Engineer: The target is the hydrogenase maturation nickel metallochaperone HypA from a Chloroflexota bacterium, and the binder is a nanobody. The site poses a two-sided problem. One part is the exposed edge of a strand, lined with small, greasy side chains that offer little to grip. Beside it sits a cluster of acidic residues, which want positive charge or hydrogen bonds. How does one binding loop serve both?

Analyst: That is what the rounds explore. Each one makes one or more replacements in the current lead, and the result becomes the new lead only if it is predicted to bind better. All the structures and all the verdicts on binding here are computed; none has been measured.

Engineer: These are the sequences, numbered straight along each chain rather than by an antibody scheme.

Target, HypA: MHEMRTAQRLVDEAVELMAEERAECVTDIEVVLDSAARLTADSVRQQFEVAAHGTPAEGAALHVRLAPGRYWCVDCTFEFSSLAPCGGACPRCGRRVLSLDGEAAAHVVAIGVAAP

Starting nanobody, the first current lead: QVQLQESGGGLVQPGGSLRLSCSASGSFFNLDKMGWYRQALGKQRELVANISSRGSTNYIDSVKGRFTISRDNAKNMVYLQMNSLKPEDTAVYFCNAKNRPFGGGTKIISYWGQGTQVTVSS

Predicted structure:
Amino acid sequence: MHEMRTAQRLVDEAVELMAEERAECVTDIEVVLDSAARLTADSVRQQFEVAAHGTPAEGAALHVRLAPGRYWCVDCTFEFSSLAPCGGACPRCGRRVLSLDGEAAAHVVAIGVAAP
Amino acid sequence: QVQLQESGGGLVQPGGSLRLSCSASGSFFNLDKMGWYRQALGKQRELVANISSRGSTNYIDSVKGRFTISRDNAKNMVYLQMNSLKPEDTAVYFCNAKNRPFGGGTKIISYWGQGTQVTVSS
Repeated sequence: MHEMRTAQRLVDEAVELMAEERAECVTDIEVVLDSAARLTADSVRQQFEVAAHGTPAEGAALHVRLAPGRYWCVDCTFEFSSLAPCGGACPRCGRRVLSLDGEAAAHVVAIGVAAP
Repeated sequence: QVQLQESGGGLVQPGGSLRLSCSASGSFFNLDKMGWYRQALGKQRELVANISSRGSTNYIDSVKGRFTISRDNAKNMVYLQMNSLKPEDTAVYFCNAKNRPFGGGTKIISYWGQGTQVTVSS
């Protein structure tokens, strides 16, 4: 299920970033959700609560915003955003493009943590 | 809220150069340390370089002498000049900024960009 895989990845990423800060709990997670991913903020939050249970991210406030996916045209060497699934085609040359966001539908863009 | 936006990634040949830029926008409290991390396919995100608000820099050993981090506090920009690029530098590069809210709390807010791809291959 897309929501559970996304939620588990968000928990894992949040805990890793918490450890980079040498903190013991995650208080907030800000997430950008790819608008083309067929996921809703509510469905991601719901599955996040399940996935975070028993982890340092349990009870963290999940702040979700939607944004267009980001893409790269290798041939034209530039970055662009697109609402089309998989970016569609390069707007300059019409060729296939690479996703800069990868396969992940959601990205952590901020984390609040509590130090010991 | 702080939002970070990276730019300047691309495809280059070994020995080439790239300059990454990161702009910080939004409501600021007090941005202390800013920096760059990278994540190669299948690996965990690792620090590359950081710079304090007072200009103190730190680099990982594998990039010393090749990469230079700099910062423009007036524009809330951080830059990474990458010279003598090698295939092992291939990764997604993420901008990071941290603040500590006033009030003496133990909370740290760490902000991340969505990343920019750097690919070094012939």

Analyst: In the starting model, the nanobody's third binding loop (CDR3) runs along the target's edge strand. Backbone hydrogen bonds link binder T106, I108, S110 and W112 to target A115, V113, I111 and V109. Binder K98 and S110 reach target E21, K107 reaches target D28, and framework residues Y37 and R45 meet target E20 and E13.

Engineer: Start at the far end of that pairing. If we make T106F, do we lose affinity?

Analyst: Yes, predicted affinity falls. T106 sits in CDR3 and bonds through its backbone to target A115. With phenylalanine there, the model no longer places the residue reliably. My inference is that the bulky ring fits poorly beside the strand end. The starting design remains the current lead.

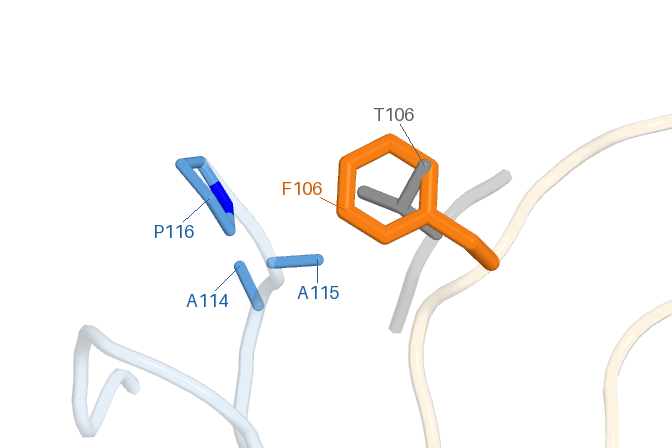
T106F, with the old side chain in gray, the new one in orange and target residues A114, A115 and P116 in blue. Here and below, any dashes link polar atoms that lie close in one sampled model; the text follows the consensus of the predictions, so the two can differ.

Engineer: Now the early part of CDR3. True or false: K98N strengthens binding to the target.

Analyst: False; binding is predicted to get weaker. K98 lies against target E21 and forms a salt bridge with it. Asparagine has no charge to offer in return, and its position is uncertain in the model. Losing the charge pair may explain the drop. The lead is unchanged.

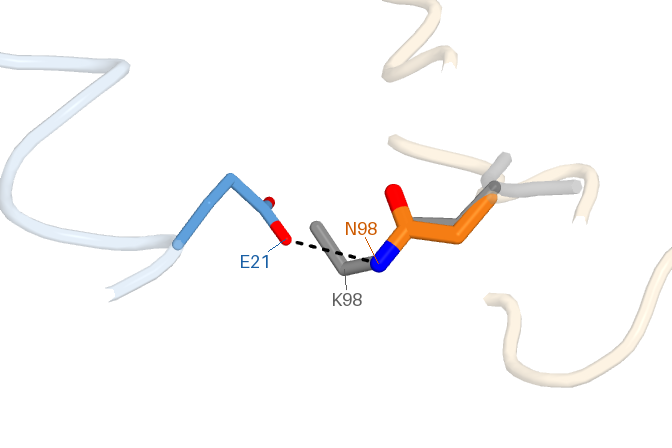
K98N beside target residue E21.

Engineer: Y111 is at the end of CDR3, against target A110. True or false: relative to the current lead, Y111L would favor binding to the target.

Analyst: False; it is expected to disfavor binding. Leucine stays greasy but loses the aromatic ring, and the model finds no dependable position for it. The ring probably covers this small alanine better than a branched chain does. The lead stands.

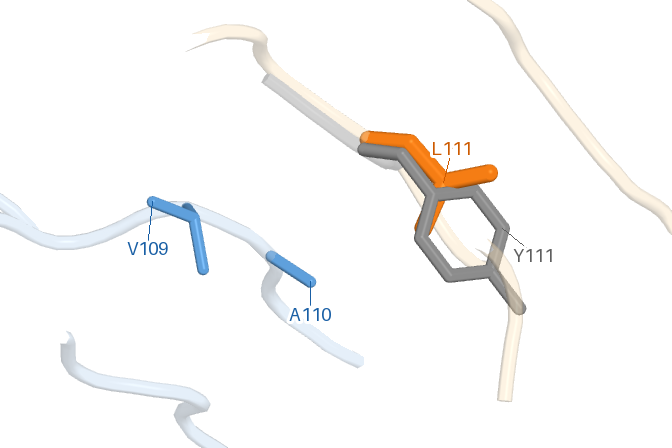
Y111L near target residues V109 and A110.

Engineer: Next, three neighbors at once. Does I109L+S110T+Y111R strengthen how the binder holds onto the target?

Analyst: No, the modelled binding gets weaker. Before the change, I109 only grazes target I111 and G112, S110 hydrogen-bonds to target E21, and Y111 covers target A110. Afterwards none of the three new side chains has a trustworthy placement. Losing the tyrosine ring may contribute, but the round can't divide the blame. The lead is kept.

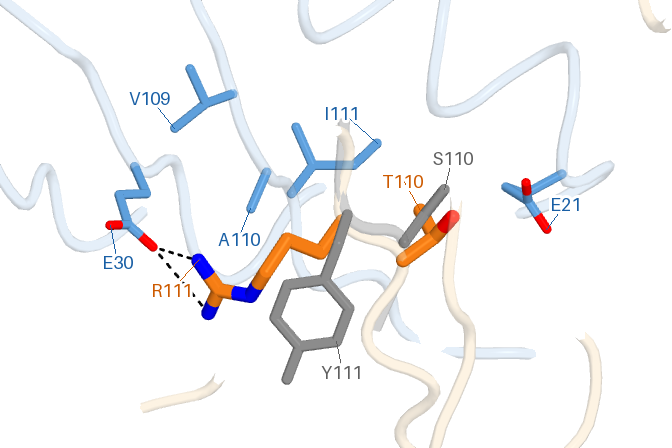
S110T and Y111R near target residues E21, E30, V109, A110 and I111.

Engineer: Take position 109 alone, then. If we make I109F, do we lose affinity?

Analyst: No, we are predicted to gain it. I109 makes only slight contact with the target, whereas F109 lies against target D28 and G112. Its neighbor I108 also settles against target A115. A larger, flat side chain probably covers more of this shallow surface. The design with I109F is the new current lead.

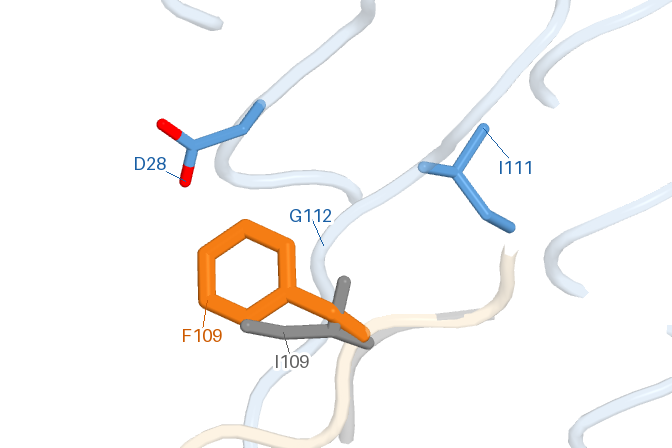
I109F near target residues D28, I111 and G112.

Engineer: With F109 in place, return to the early part of the loop. True or false: K98N strengthens binding to the target.

Analyst: False; binding is again predicted to weaken. This time the model does place N98, and it hydrogen-bonds to target E21. That replaces K98's salt bridge, while Y37 loses its hydrogen bond to target E20. A neutral hydrogen bond seems a poor exchange for a charge pair here. The F109 design stays in front.

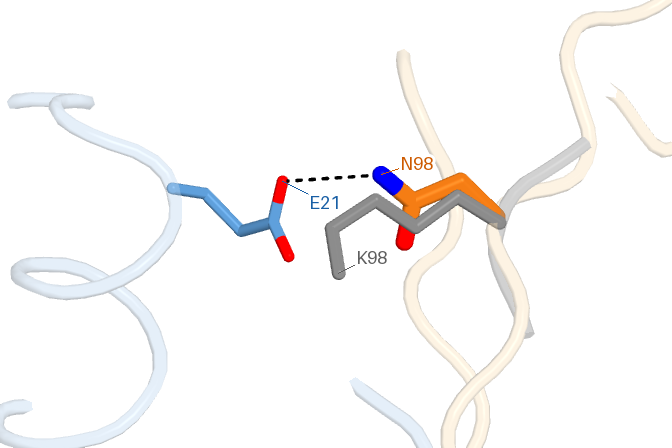
K98N beside target residue E21, in the lead that carries F109.

Engineer: Now cut the middle of CDR3 down. True or false: relative to the current lead, K107A+I108A+F109T would favor binding to the target.

Analyst: False; it is predicted to disfavor binding by a wide margin. K107 has a salt bridge with target D28 and touches target T27, I108 rests on target A115, and F109 covers target D28 and G112. The small replacements have no reliable placement. Losing so much greasy surface at once is a likely cause, though the three effects can't be separated. The lead holds.

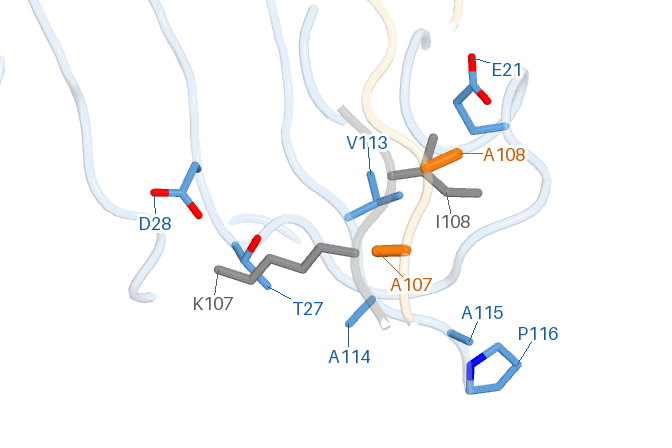
K107A and I108A near target residues E21, T27, D28, V113, A114, A115 and P116.

Engineer: Does N99R+T106G strengthen how the binder holds onto the target?

Analyst: No, predicted binding stays roughly where it was. Residue 99, also in CDR3, has no steady target contact as either asparagine or arginine. At 106, glycine keeps the backbone hydrogen bond to target A115, which suggests that the threonine side chain matters little. Y37 does lose its contacts with target E20, at no clear cost. With no gain, the lead is not replaced.

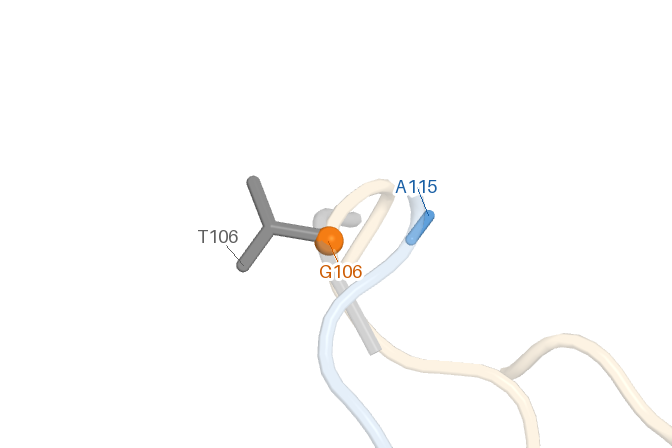
T106G beside target residue A115.

Engineer: What about small polar residues in the middle? If we make I108T+F109S, do we lose affinity?

Analyst: Yes, predicted affinity falls steeply. I108 and F109 supply greasy contact with target A115, D28 and G112, and the model cannot settle either replacement. Threonine and serine are smaller and more polar, so they probably cover this surface badly. The pair was changed together, so neither can be singled out. The lead remains the F109 design.

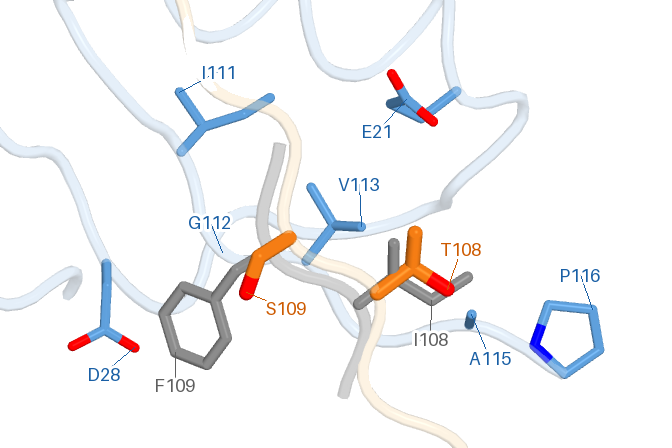
I108T and F109S near target residues E21, D28, I111, G112, V113, A115 and P116.

Engineer: Go the other way, toward size and charge. True or false: F109W+S110R strengthens binding to the target.

Analyst: True, binding is predicted to improve. W109 keeps the contacts with target D28 and G112 and adds E30, A110 and I111. S110's hydrogen bond to target E21 gives way to R110's salt bridges with target E20 and E21, plus contact with L17. Y37 lets go of E20. Positive charge suits the acidic pair, but the round doesn't show which replacement helps. The W109, R110 design becomes the current lead.

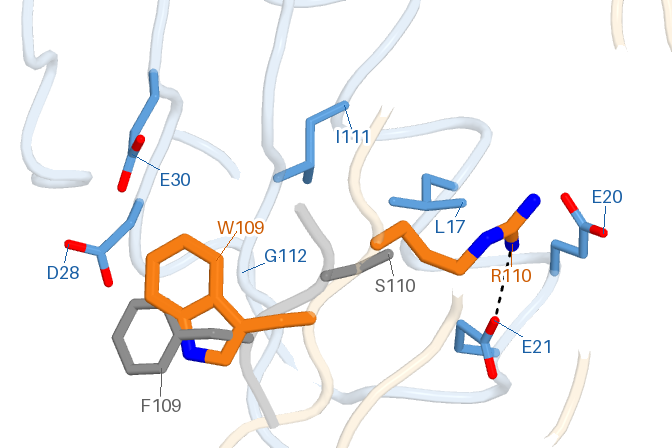
S110R and F109W near target residues L17, E20, E21, D28, E30, I111 and G112.

Engineer: True or false: relative to the current lead, R110L+Y111N would favor binding to the target.

Analyst: False; it is predicted to disfavor binding. L110 still lies against target L17 and E21 and keeps the backbone bond to I111, but both salt bridges are gone. N111 only grazes target V109 and A110, where Y111 had covered A110. Lost charge and a lost ring are both plausible causes. The lead stays.

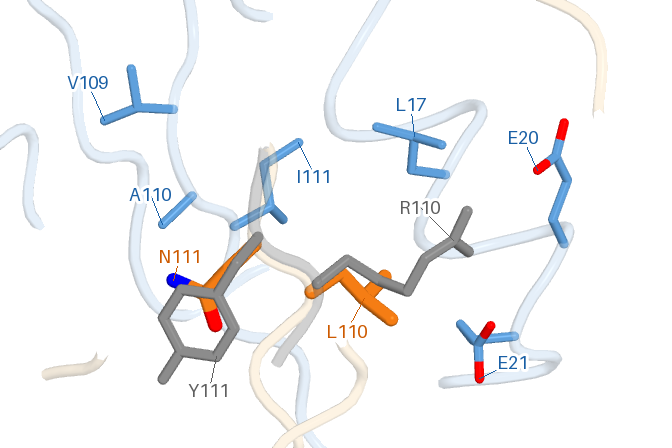
R110L and Y111N near target residues L17, E20, E21, V109, A110 and I111.

Engineer: This round reaches into the second binding loop, CDR2. Does S56N+I108F+W109F strengthen how the binder holds onto the target?

Analyst: No, the modelled binding gets weaker. Residue 56 has no steady target contact before or after. F108 keeps its backbone bond to target V113 but loses I108's contacts with E21 and A115. F109 gives up W109's contacts with E30, A110 and I111. Reduced coverage fits the result, without saying which replacement is responsible. The lead is unchanged.

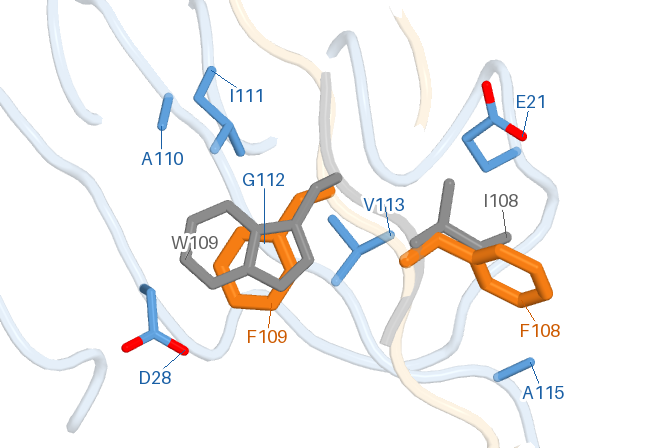
W109F and I108F near target residues E21, D28, A110, I111, G112, V113 and A115.

Engineer: If we make T106K+K107Y+W109N, do we lose affinity?

Analyst: Yes, with a large predicted drop. The round removes K107's salt bridge with target D28 and W109's broad contact, and it puts a long charged chain at 106, by target A115. None of the three newcomers is placed with any certainty. Swapping the big ring at 109 for a small polar group is a likely contributor, but not a proven one. The lead holds.

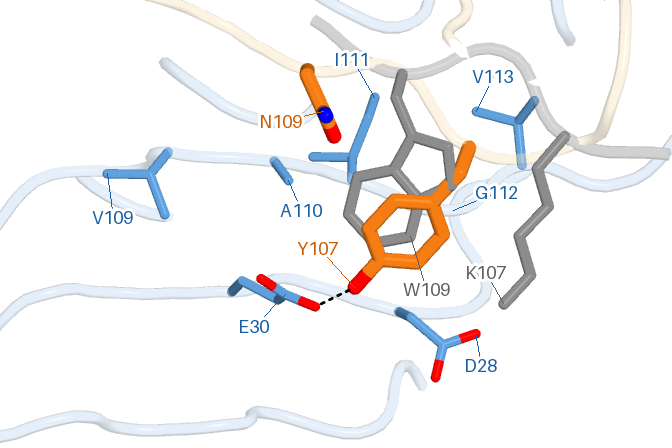
K107Y and W109N near target residues D28, E30, V109, A110, I111, G112 and V113.

Engineer: True or false: N99G+I108F+R110S strengthens binding to the target.

Analyst: False; binding is predicted to become much weaker. Residue 99 again touches nothing steadily. F108 shifts its contact to target V113, and Y37 regains contact with E20. S110 hydrogen-bonds to target E21, but R110's salt bridges with E20 and E21 are lost. That loss of charge is a reasonable suspect, though not an isolated one. The lead is kept.

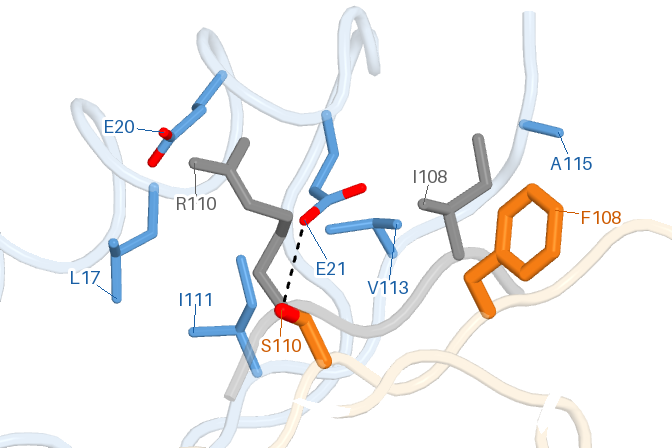
R110S and I108F near target residues L17, E20, E21, I111, V113 and A115.

Engineer: Position 108 by itself, then. True or false: relative to the current lead, I108Y would favor binding to the target.

Analyst: False; it is predicted to disfavor binding strongly. On paper Y108 looks good: it keeps the backbone bond to target V113, hydrogen-bonds to E21 and lies against both residues. It gives up only I108's contact with A115. The contacts don't explain so large a drop. The lead stays.

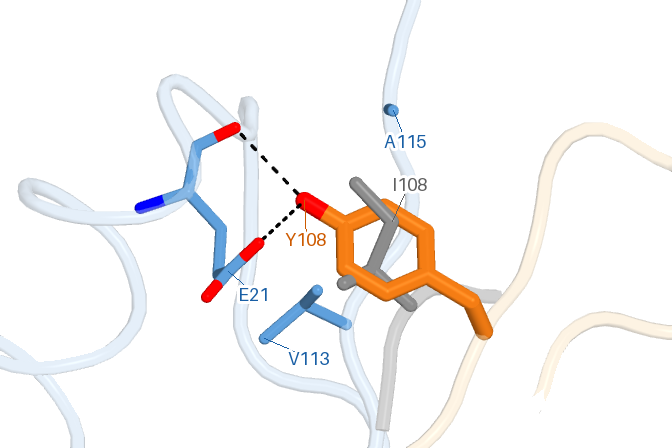
I108Y near target residues E21, V113 and A115.

Engineer: Does Y111I strengthen how the binder holds onto the target?

Analyst: No, predicted binding gets much weaker. Y111 lies against target A110, while I111 merely brushes V109 and A110. Like leucine before it, isoleucine is greasy but has no ring, so an aromatic side chain seems to be what this spot needs. The lead is still the W109, R110 design.

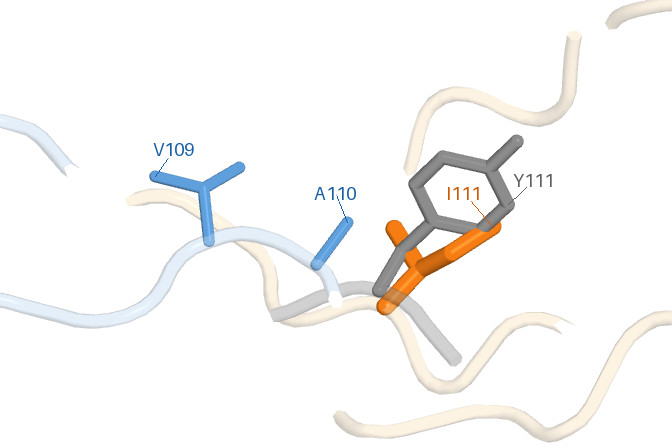
Y111I near target residues V109 and A110.

Engineer: If we make K98D+I108F+W109F, do we lose affinity?

Analyst: No, we are predicted to gain it. That is surprising at 98, where K98's salt bridge gives way to an aspartate close to target E21, like charge near like. F108 lies against target E21 and V113, F109 keeps D28 and G112, and framework W112 gains contact with A110. The same pair at 108 and 109 lost ground alongside S56N, so the context matters, and the contacts don't settle why. This design is the new current lead.

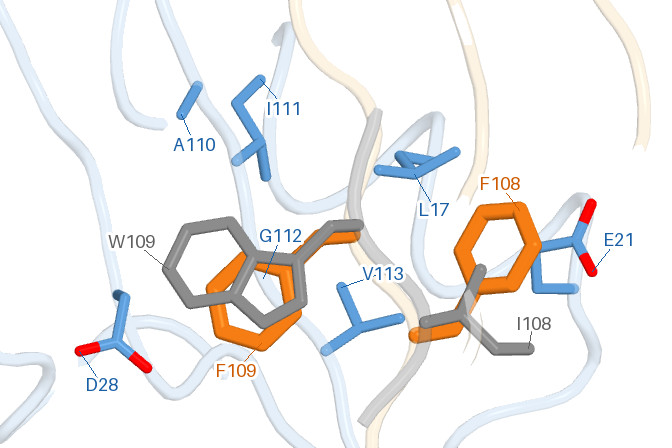
I108F and W109F near target residues L17, E21, D28, A110, I111, G112 and V113.

Engineer: Test the new ring. True or false: F108A strengthens binding to the target.

Analyst: False; binding is predicted to fall sharply. F108 covers target E21 and V113 and pairs with V113 through its backbone. The model can't place A108 securely. Here the replacement stands alone, so the lost bulk is the likely reason. The lead remains.

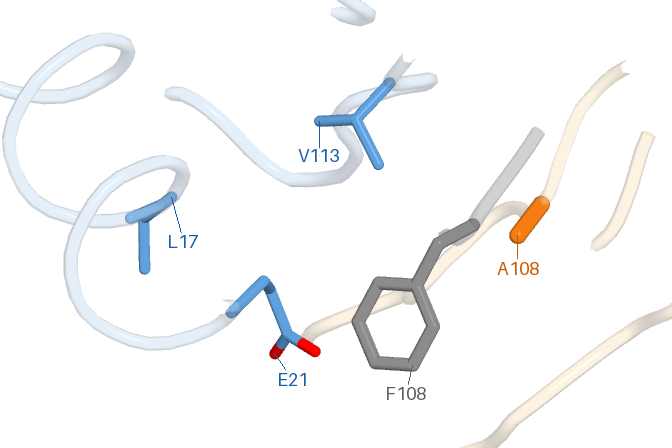
F108A near target residues L17, E21 and V113.

Engineer: True or false: relative to the current lead, K107A would favor binding to the target.

Analyst: False; binding is predicted to be essentially unaffected. K107 has a salt bridge with target D28 and touches T27, while A107 only skims V113 and A114. The charge pair apparently adds little in this setting. The lead keeps K107.

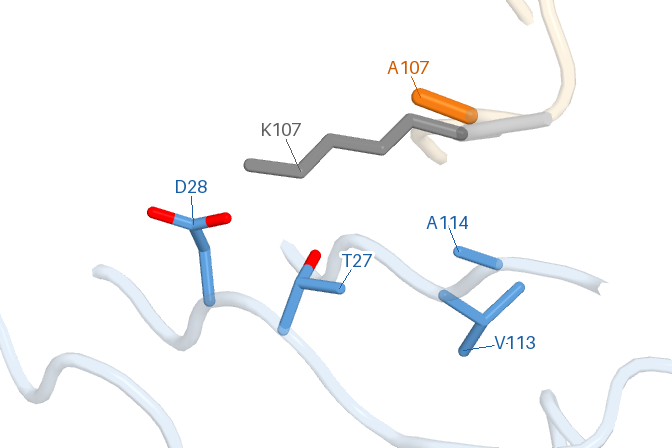
K107A near target residues T27, D28, V113 and A114.

Engineer: So which design finishes as the overall best?

Analyst: The one that brought in K98D+I108F+W109F. Relative to the start it carries K98D, I108F, I109F and S110R, and it is predicted to bind far better. Its modelled interface is only moderately confident.

Best design: QVQLQESGGGLVQPGGSLRLSCSASGSFFNLDKMGWYRQALGKQRELVANISSRGSTNYIDSVKGRFTISRDNAKNMVYLQMNSLKPEDTAVYFCNADNRPFGGGTKFFRYWGQGTQVTVSS

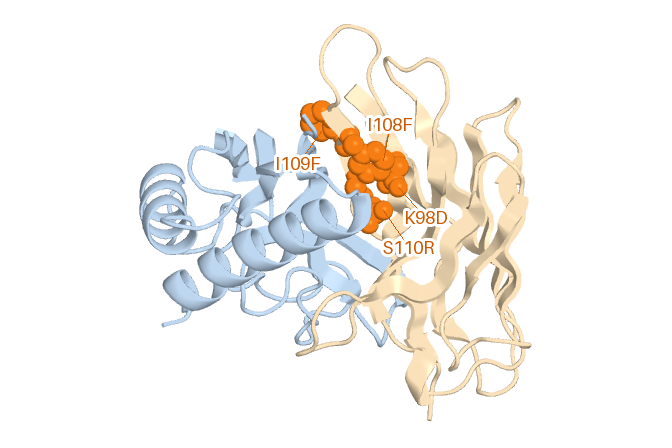
The whole final complex, with the target in pale blue, the binder in pale orange and the side chains that differ from the start as orange spheres.

Engineer: What does this target want from a binder?

Analyst: The predictions favor a CDR3 that pairs its backbone with the target's edge strand and covers the small residues there with greasy bulk. At 108 they favor isoleucine or phenylalanine; alanine is costly, and tyrosine fails for reasons the contacts don't show. At 109 they favor an aromatic: phenylalanine beat isoleucine outright, and tryptophan also served in a lead. At 111 they favor keeping tyrosine, since every replacement tried there, alone or in company, did worse.

Engineer: And the acidic side?

Analyst: Arginine at 110 suits target E20 and E21, though it arrived with another replacement and was only ever removed with others. Position 98 is unsettled: K98N lost twice, yet K98D belongs to the best design. At 106, the predictions favor avoiding bulk, while glycine appears tolerated. Lysine at 107 looks dispensable by itself. Above all, avoid small or polar side chains at 108 and 109, where each round that introduced them was predicted to do far worse.